Reshaping an antibody against a HEPN domain protein

The target, a HEPN domain-containing protein from the DPANN group: MNTELMNWEQCKEEFIREVHVDYDKVRSILKMCAVRLRVLEQIQLDDETASIIAEDYYEIVKEYLTALMLTNGLKSSNHECLVSFFNQKYSDKDYEVKLLYELKKVRNRISYEGFFVDKSYVQRNKLEWQHIIELLDKEIKEKLKSN

The starting antibody Fv: VH: QVQLQESGPGLVKPSETLSLTCTVSGGSISTSGLYWGWIRQPPGKGLEWIGSIYSSGSTNYNPSLKSRVTISVDTSKNQFSLKMNSMTAADTAVYYCARARHYRDEDGLISRSLIFDYWGQGTLVTVSS VL: QSALTQPPSVSGAPGQRVAISCTGSSAVIAGNGQLHWYQQLPRTAPKLLIYGTSKRRSGVPDRFSGSQSGTSASLVITGLQPEDEADYFCQSWDKNLNSQVFGTGTKVTVL

Computed backbone of the complex, before any changes:
Amino acid sequence: MNTELMNWEQCKEEFIREVHVDYDKVRSILKMCAVRLRVLEQIQLDDETASIIAEDYYEIVKEYLTALMLTNGLKSSNHECLVSFFNQKYSDKDYEVKLLYELKKVRNRISYEGFFVDKSYVQRNKLEWQHIIELLDKEIKEKLKSN
Amino acid sequence: QVQLQESGPGLVKPSETLSLTCTVSGGSISTSGLYWGWIRQPPGKGLEWIGSIYSSGSTNYNPSLKSRVTISVDTSKNQFSLKMNSMTAADTAVYYCARARHYRDEDGLISRSLIFDYWGQGTLVTVSS
Amino acid sequence: QSALTQPPSVSGAPGQRVAISCTGSSAVIAGNGQLHWYQQLPRTAPKLLIYGTSKRRSGVPDRFSGSQSGTSASLVITGLQPEDEADYFCQSWDKNLNSQVFGTGTKVTVL
Repeated sequence: MNTELMNWEQCKEEFIREVHVDYDKVRSILKMCAVRLRVLEQIQLDDETASIIAEDYYEIVKEYLTALMLTNGLKSSNHECLVSFFNQKYSDKDYEVKLLYELKKVRNRISYEGFFVDKSYVQRNKLEWQHIIELLDKEIKEKLKSN
Repeated sequence: QVQLQESGPGLVKPSETLSLTCTVSGGSISTSGLYWGWIRQPPGKGLEWIGSIYSSGSTNYNPSLKSRVTISVDTSKNQFSLKMNSMTAADTAVYYCARARHYRDEDGLISRSLIFDYWGQGTLVTVSS
Repeated sequence: QSALTQPPSVSGAPGQRVAISCTGSSAVIAGNGQLHWYQQLPRTAPKLLIYGTSKRRSGVPDRFSGSQSGTSASLVITGLQPEDEADYFCQSWDKNLNSQVFGTGTKVTVL
């Protein structure tokens, strides 16, 4: 349970704005995410690359969440609000919300708080990060088919 | 029980090179996950980290000292060493060798701050004409 | 010059509580778990007391505790005893220098 996640009503008031839905831009983001993921999967996982790999998974997930929000005519200036958007949109995905929040937290600890991860950390979490990416990709592609 | 012992000269002339050795017993210097460090303490003052070497040979040095410091490992003797060039009176201090490791939290993240869990007794190095 | 600042001294009577602060910028006290504490008895080498902000090394009495709030960390000694008279140093990692850094040190005096 993510008791620290900013609620959606606060996000809407402070960080969310309405935008025109540009489906070609969304398709472009997905294409770039696919390229980033392909490049990322070619990086040899070891203790030296593990933190970079974790950070790159976060960046890919963030871009997928951005694209999902764009398909709903919304844009966020705050990364936590991307997770809050997903939480309010999918009432039966509490597990995935937890994964998203933890991935954001891990990236912040690596980037700003003087921590790093090793090979075994990435090995334990990689499949769940891939699950999130597959879920988001599927959801966005469903929206694109309708438009 | 791991023990560390510094050895080397107690007196160094200005401009000369300090060479200290730390002998490790009760454990292997090659143990994965361990760092081997040098810390100094001028008389009556605080502690200053000089640098550390990882068991695979990778080094990290205090930026203020980096240009004149070399830390190395001799696995055949289970020792690591400090060389510091161009000594001055300001380098007069007790020099400690220490073993270190990272803290890993319950979520599996690893802190970049090293835990210095075993220390040698220290050796006074005086820089004087 | 240390990026981690401690009071030069604190004192207390036997049985009392003393607290030692350790403060710095977010570059040196950024996240929970980065800060460690060492005790240095007179004329001896430092020894590890607290690691990972709040974890006691094996054999350290539970009257020693560590905590952190924001860019301020604290070592607390309750039930102060004569053998606690020593210098105490915090230690962390400085992200801007990529360097281990020790605090300025605090002398604890037992009255």

The site centres on a target loop running from Glu113 to Asp118, flanked by helices that carry Arg109 and Tyr121. CDR-H3 of the heavy chain (HC) lies along this loop, while CDR-L1 and CDR-L3 of the light chain (LC) meet it around Gly114. Numbering is sequential along each chain.

All structures and binding outcomes here are computed, and none has been measured. Each variant is compared with the parent sequence, meaning the best design so far.

1. Q: HC Leu109, in CDR-H3, packs against target Arg109, Phe115, Val117 and Tyr121. Is Leu109 to Pro a predicted upgrade or downgrade for binding? A: A large downgrade, with no reliable pose. Proline probably cannot reach across this greasy patch, and it constrains the backbone too.

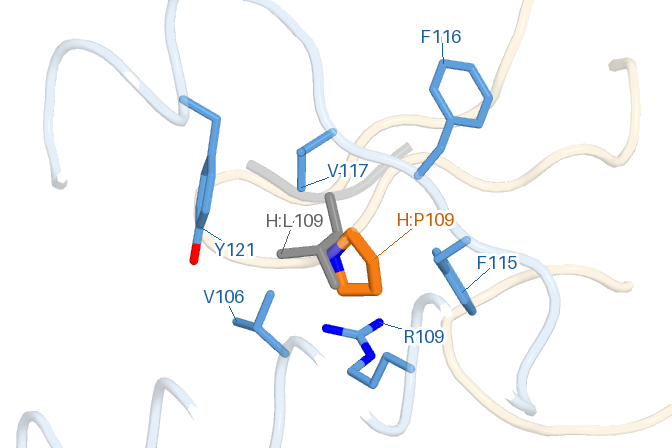
HC Leu109 (gray) to Pro (orange), laid onto the parent's pose, with target Arg109, Phe115, Val117 and Tyr121 among the residues in blue. Dashes in these pictures mark polar contacts in a single prediction; the discussion ignores those that don't recur across predictions.

2. Q: LC Gly31, in CDR-L1, grazes target Glu113 and Phe115. With Gly31 to Lys, does the model hold the target as well as before? A: No, less well, and the pose becomes uncertain. Lysine might have paired with the glutamate, but the loop may need glycine's flexibility or small size.

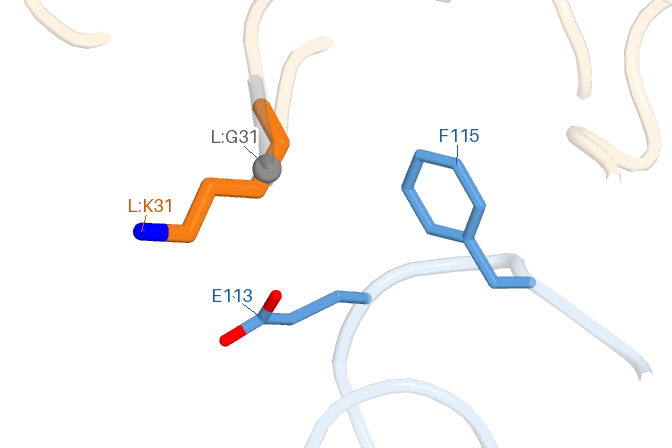
LC Gly31 to Lys, with target Glu113 and Phe115.

3. Q: LC Asn32, in CDR-L1, brushes target Arg109 and Phe115. What is the expected outcome of Asn32 to Arg? A: Likely improved, so this variant becomes the parent sequence. Arginine makes the same faint contacts, which leaves the gain unexplained.

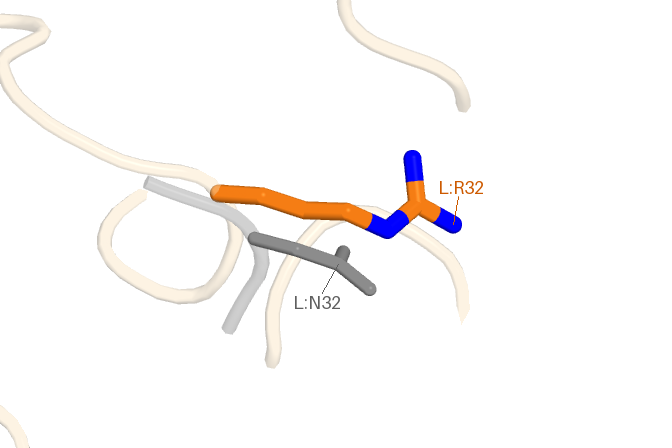
LC Asn32 to Arg, with no target residue near enough to draw.

4. Q: LC Lys95, in CDR-L3, lightly touches target Ser111 and Tyr112. Would Lys95 to Tyr make a stronger or weaker candidate? A: Much weaker, by prediction, and no dependable pose emerges. A rigid ring may fit poorly where a flexible, charged chain can adapt.

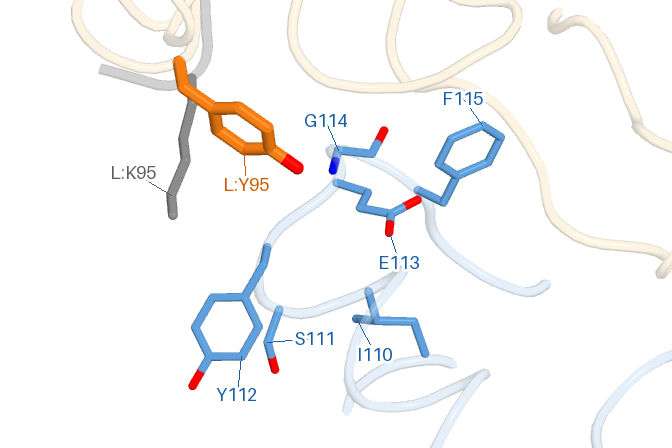
LC Lys95 to Tyr, with the target stretch from Ile110 to Phe115.

5. Q: HC Ser111, in CDR-H3, rests on target Phe115. Is Ser111 to Thr an upgrade or a downgrade? A: A predicted downgrade. Threonine still touches Phe115, so the contacts offer no explanation, though its extra methyl may crowd a snug spot.

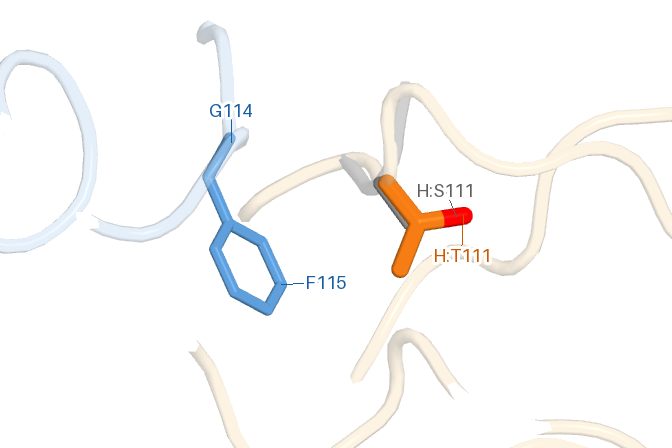
HC Ser111 to Thr, with target Gly114 and Phe115.

6. Q: HC Leu109 lies against target Arg109, Phe115, Val117 and Tyr121. Is Leu109 to Ile expected to hold on as well? A: No, far less well, and the model cannot settle on a pose. Isoleucine is just as greasy but branches next to the backbone. Like proline, it may put its bulk too close to the main chain.

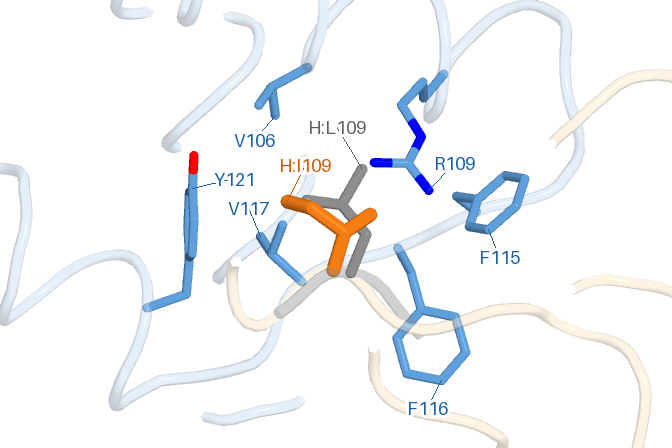
HC Leu109 to Ile, with target Val106, Arg109, Phe115, Val117 and Tyr121.

7. Q: HC His102, in CDR-H3, packs against target Phe116. How is His102 to Ser expected to compare with the parent sequence? A: Likely much impaired, with no trustworthy pose. Serine is presumably too small to cover the phenylalanine as the histidine ring does.

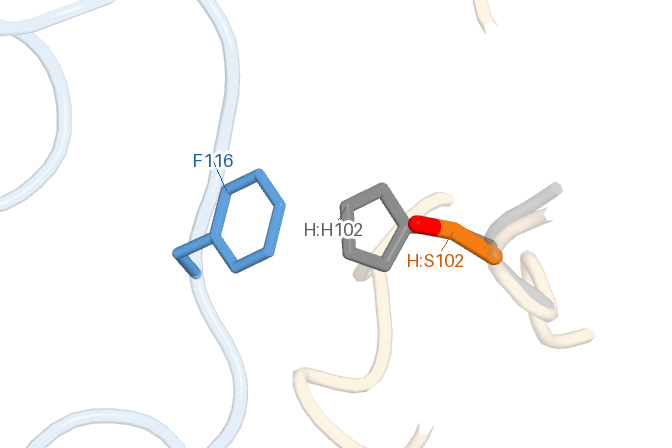
HC His102 to Ser, with target Phe116.

8. Q: LC Lys95 sits at the fringe of target Ser111 and Tyr112. Would Lys95 to Ser be a stronger or weaker candidate? A: Weaker, the model suggests. Serine hydrogen bonds to the backbone of target Gly114, but LC Gln34 loses its bond to that backbone and LC Trp93 loses its packing there. With tyrosine also losing, lysine's reach or charge seems to matter.

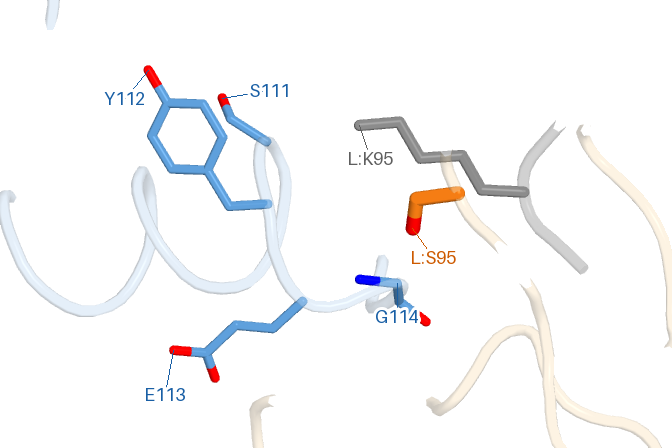
LC Lys95 to Ser, with target Ser111, Tyr112, Glu113 and Gly114.

9. Q: LC Gly33, in CDR-L1, just meets target Phe115. Is Gly33 to Arg a predicted upgrade or downgrade? A: A large downgrade. Arginine finds no lasting contact, LC Ala30 leaves target Glu113, and LC Gln34 loses its hydrogen bond and packing at target Gly114. A side chain here probably displaces the loop.

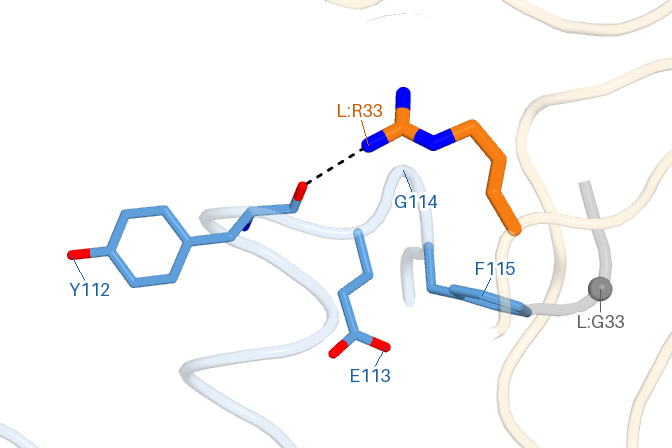
LC Gly33 to Arg, with target Tyr112, Glu113, Gly114 and Phe115.

10. Q: HC Arg112, in CDR-H3, hydrogen bonds backbone to backbone with target Gly114 and packs on Gly114 and Phe116. Does Arg112 to Glu keep the modelled grip? A: No, it holds far less well, without a credible pose. Glutamate could make the same backbone bond, so the loss likely comes from its shorter reach or its negative charge on a loop already bearing acids.

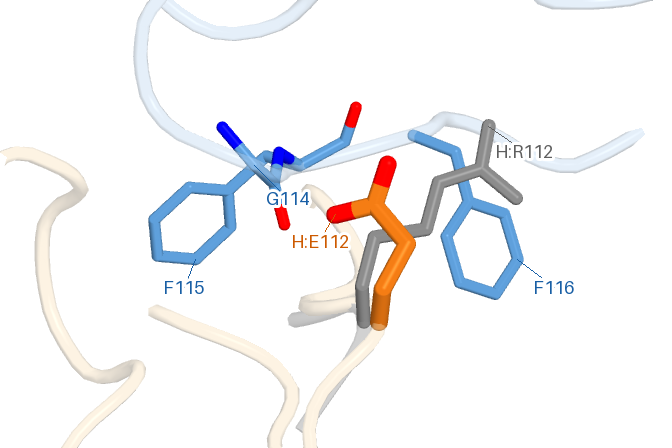
HC Arg112 to Glu, laid onto the parent's pose, with target Gly114, Phe115 and Phe116.

11. Q: HC Ile110 pairs its backbone with target Phe116 and packs on Phe116 and Asp118, while HC Ser111 touches target Phe115. What is expected of Ile110 to Leu together with Ser111 to Ile? A: Likely impaired. Those contacts survive, but LC Gln34 leaves Phe115 and HC Arg104 nears the like-charged target Arg124. Neither replacement is isolated, though the threonine result also hints that branching suits HC position 111 poorly.

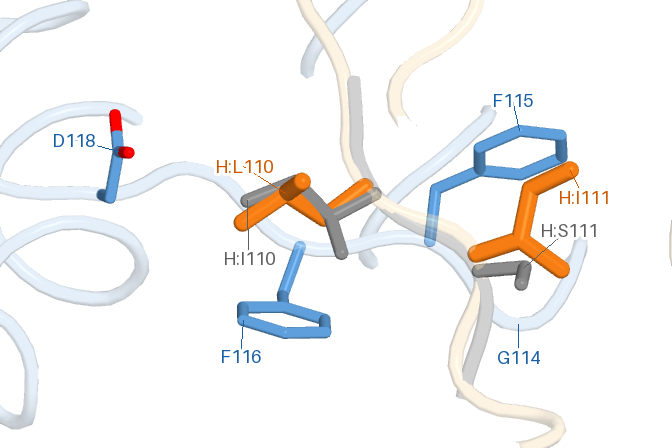
HC Ile110 to Leu and Ser111 to Ile, with target Gly114, Phe115, Phe116 and Asp118.

12. Q: LC Gly33 has only a glancing contact with target Phe115. Would Gly33 to Ile be a stronger or weaker candidate? A: Much weaker in the prediction. The isoleucine and LC Arg32 now pack on target Glu113, but LC Ala30 loses that contact and LC Gln34 loses its bonds to the backbone of target Glu113 and Gly114. Charged and greasy side chains both disturb the neighbours, suggesting the loop needs glycine.

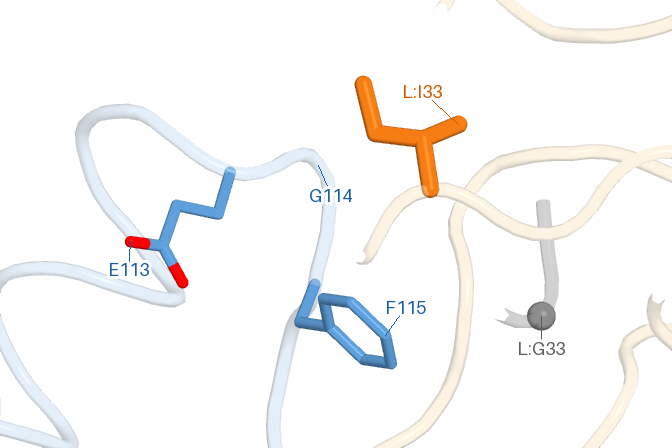
LC Gly33 to Ile, with the old binder laid onto the new pose beside target Glu113, Gly114 and Phe115.

13. Q: LC Gln34, in CDR-L1, hydrogen bonds to the backbone of target Glu113 and Gly114 and packs on Gly114 and Phe115. Is Gln34 to Ile an upgrade or a downgrade? A: A predicted upgrade, and the new parent sequence. Isoleucine keeps only the Gly114 packing. LC Arg32 gains a backbone hydrogen bond to target Arg109, while HC Asp107 loses its salt bridge to that arginine. A compact, nonpolar side chain may let CDR-L1 settle more favorably.

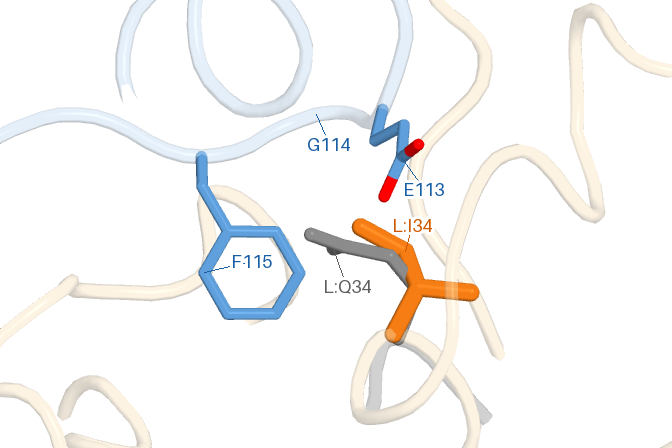
LC Gln34 to Ile, with target Glu113, Gly114 and Phe115.

14. Q: HC Asp105, in CDR-H3, forms a salt bridge with target Arg109, and LC Ile34 rests on target Gly114. With Asp105 to Asn and Ile34 to Phe, is the antibody predicted to hold on as well? A: No, far less well, and its placement is unreliable. The missing charge, the bulky ring or both could be responsible.

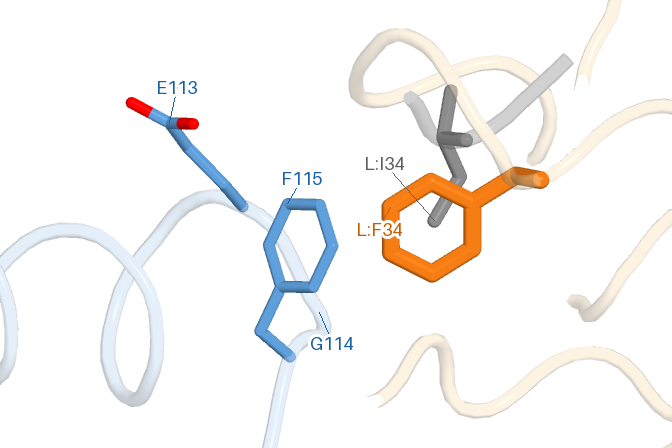
LC Ile34 to Phe, with target Glu113, Gly114 and Phe115.

15. Q: HC Leu109 now packs on target Val106, Arg109, Phe115 and Tyr121, and LC Ala30, in CDR-L1, on target Glu113. What is the expected outcome of Leu109 to Phe with Ala30 to Pro? A: Likely improved, and both enter the parent sequence. Phenylalanine keeps leucine's partners and adds target Val117, while proline stays on Glu113. The ring, which like leucine branches away from the backbone, may fill the patch better, and proline may steady CDR-L1. Their contributions cannot be separated.

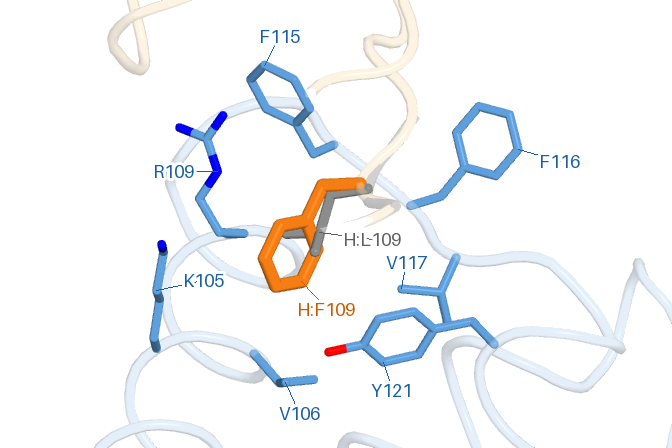
HC Leu109 to Phe, with target Val106, Arg109, Phe115, Val117 and Tyr121.

16. Q: HC Ser58, in CDR-H2, has no consistent target contact, and LC Ile34 packs on target Gly114. Would Ser58 to Arg with Ile34 to His make a stronger or weaker candidate? A: Weaker, as modelled. Arginine only skims target Glu48. Histidine bonds to the backbone of target Glu113 and packs on Gly114 and Phe115, but LC Arg32 loses its backbone bond to target Arg109. That trade may be unfavorable, though either replacement could contribute.

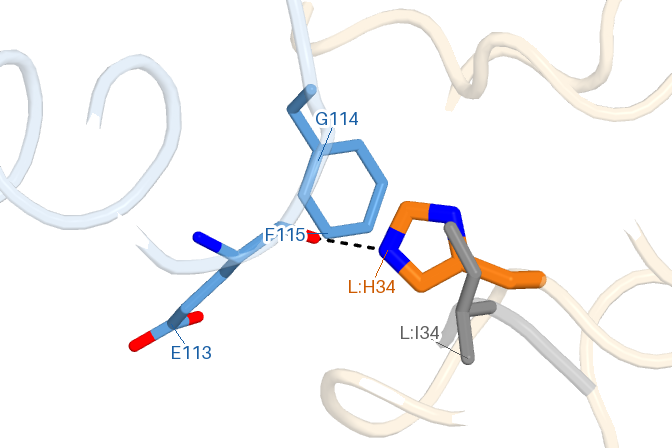
LC Ile34 to His, with target Glu113, Gly114 and Phe115.

17. Q: HC Arg104, in CDR-H3, forms a salt bridge with target Asp118, and LC Ile34 sits on target Gly114. Is Arg104 to Lys with Ile34 to His a predicted upgrade or downgrade? A: A downgrade. Lysine keeps the bridge but lies near the positive target Arg124, and HC Phe109 leaves target Tyr121. Histidine repeats its contacts from the previous variant, and LC Arg32 again loses its bond. This casts suspicion on histidine, although it is never tested alone.

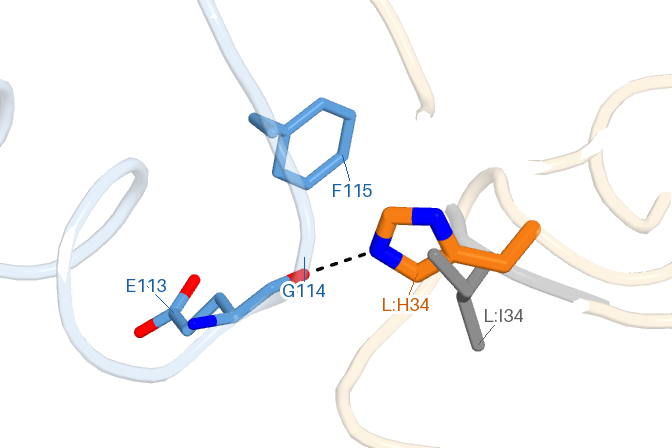
LC Ile34 to His in this variant, with target Glu113, Gly114 and Phe115.

The best design is variant 15, which carries HC Leu109 to Phe with LC Ala30 to Pro, Asn32 to Arg and Gln34 to Ile. It is predicted to bind far better than the start, with a confidently modelled interface.

Its sequence: VH: QVQLQESGPGLVKPSETLSLTCTVSGGSISTSGLYWGWIRQPPGKGLEWIGSIYSSGSTNYNPSLKSRVTISVDTSKNQFSLKMNSMTAADTAVYYCARARHYRDEDGFISRSLIFDYWGQGTLVTVSS VL: QSALTQPPSVSGAPGQRVAISCTGSSAVIPGRGILHWYQQLPRTAPKLLIYGTSKRRSGVPDRFSGSQSGTSASLVITGLQPEDEADYFCQSWDKNLNSQVFGTGTKVTVL

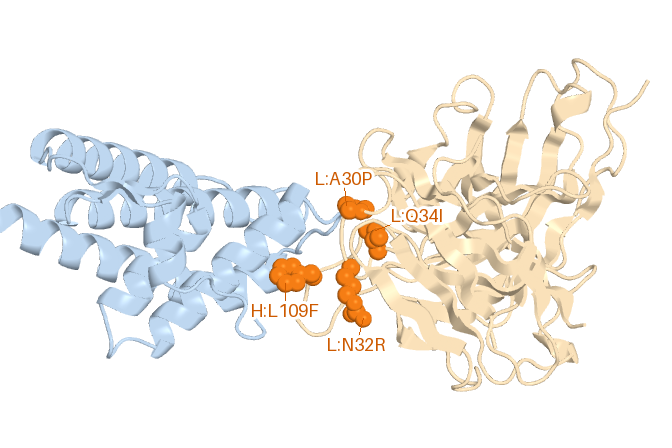
The final complex, with the target pale blue, the antibody pale orange and side chains that differ from the start as orange spheres.

So what does this target want? The predictions favor a CDR-H3 that pairs its backbone with the target loop, HC Ile110 with Phe116 and HC Arg112 with Gly114. They favor a far-reaching hydrophobic side chain at HC 109, phenylalanine in the best design, on the patch formed by target Val106, Arg109, Phe115, Val117 and Tyr121. Target Phe116 appears to want HC His102 and Arg112 against it, and HC 111 does best as a small serine. Complementary charges surround this core in the final model: HC Arg104 with target Asp118, HC Asp105 with target Arg109, and HC Asp107 with target Lys105.

On the light chain, the predictions favor glycines at 31 and 33, arginine at 32, and a compact, nonpolar isoleucine at 34, which joins Trp93 on target Gly114. LC Pro30 sits comfortably on target Glu113, and LC Lys95, which ends up bonded to the backbone of target Ser111, is worth keeping. The predictions argue against proline or isoleucine at HC 109, branching at HC 111, an acid at HC 112 and, less certainly, rings at LC 34. They also caution against adding a hydrogen bond at the cost of a neighbour's contacts.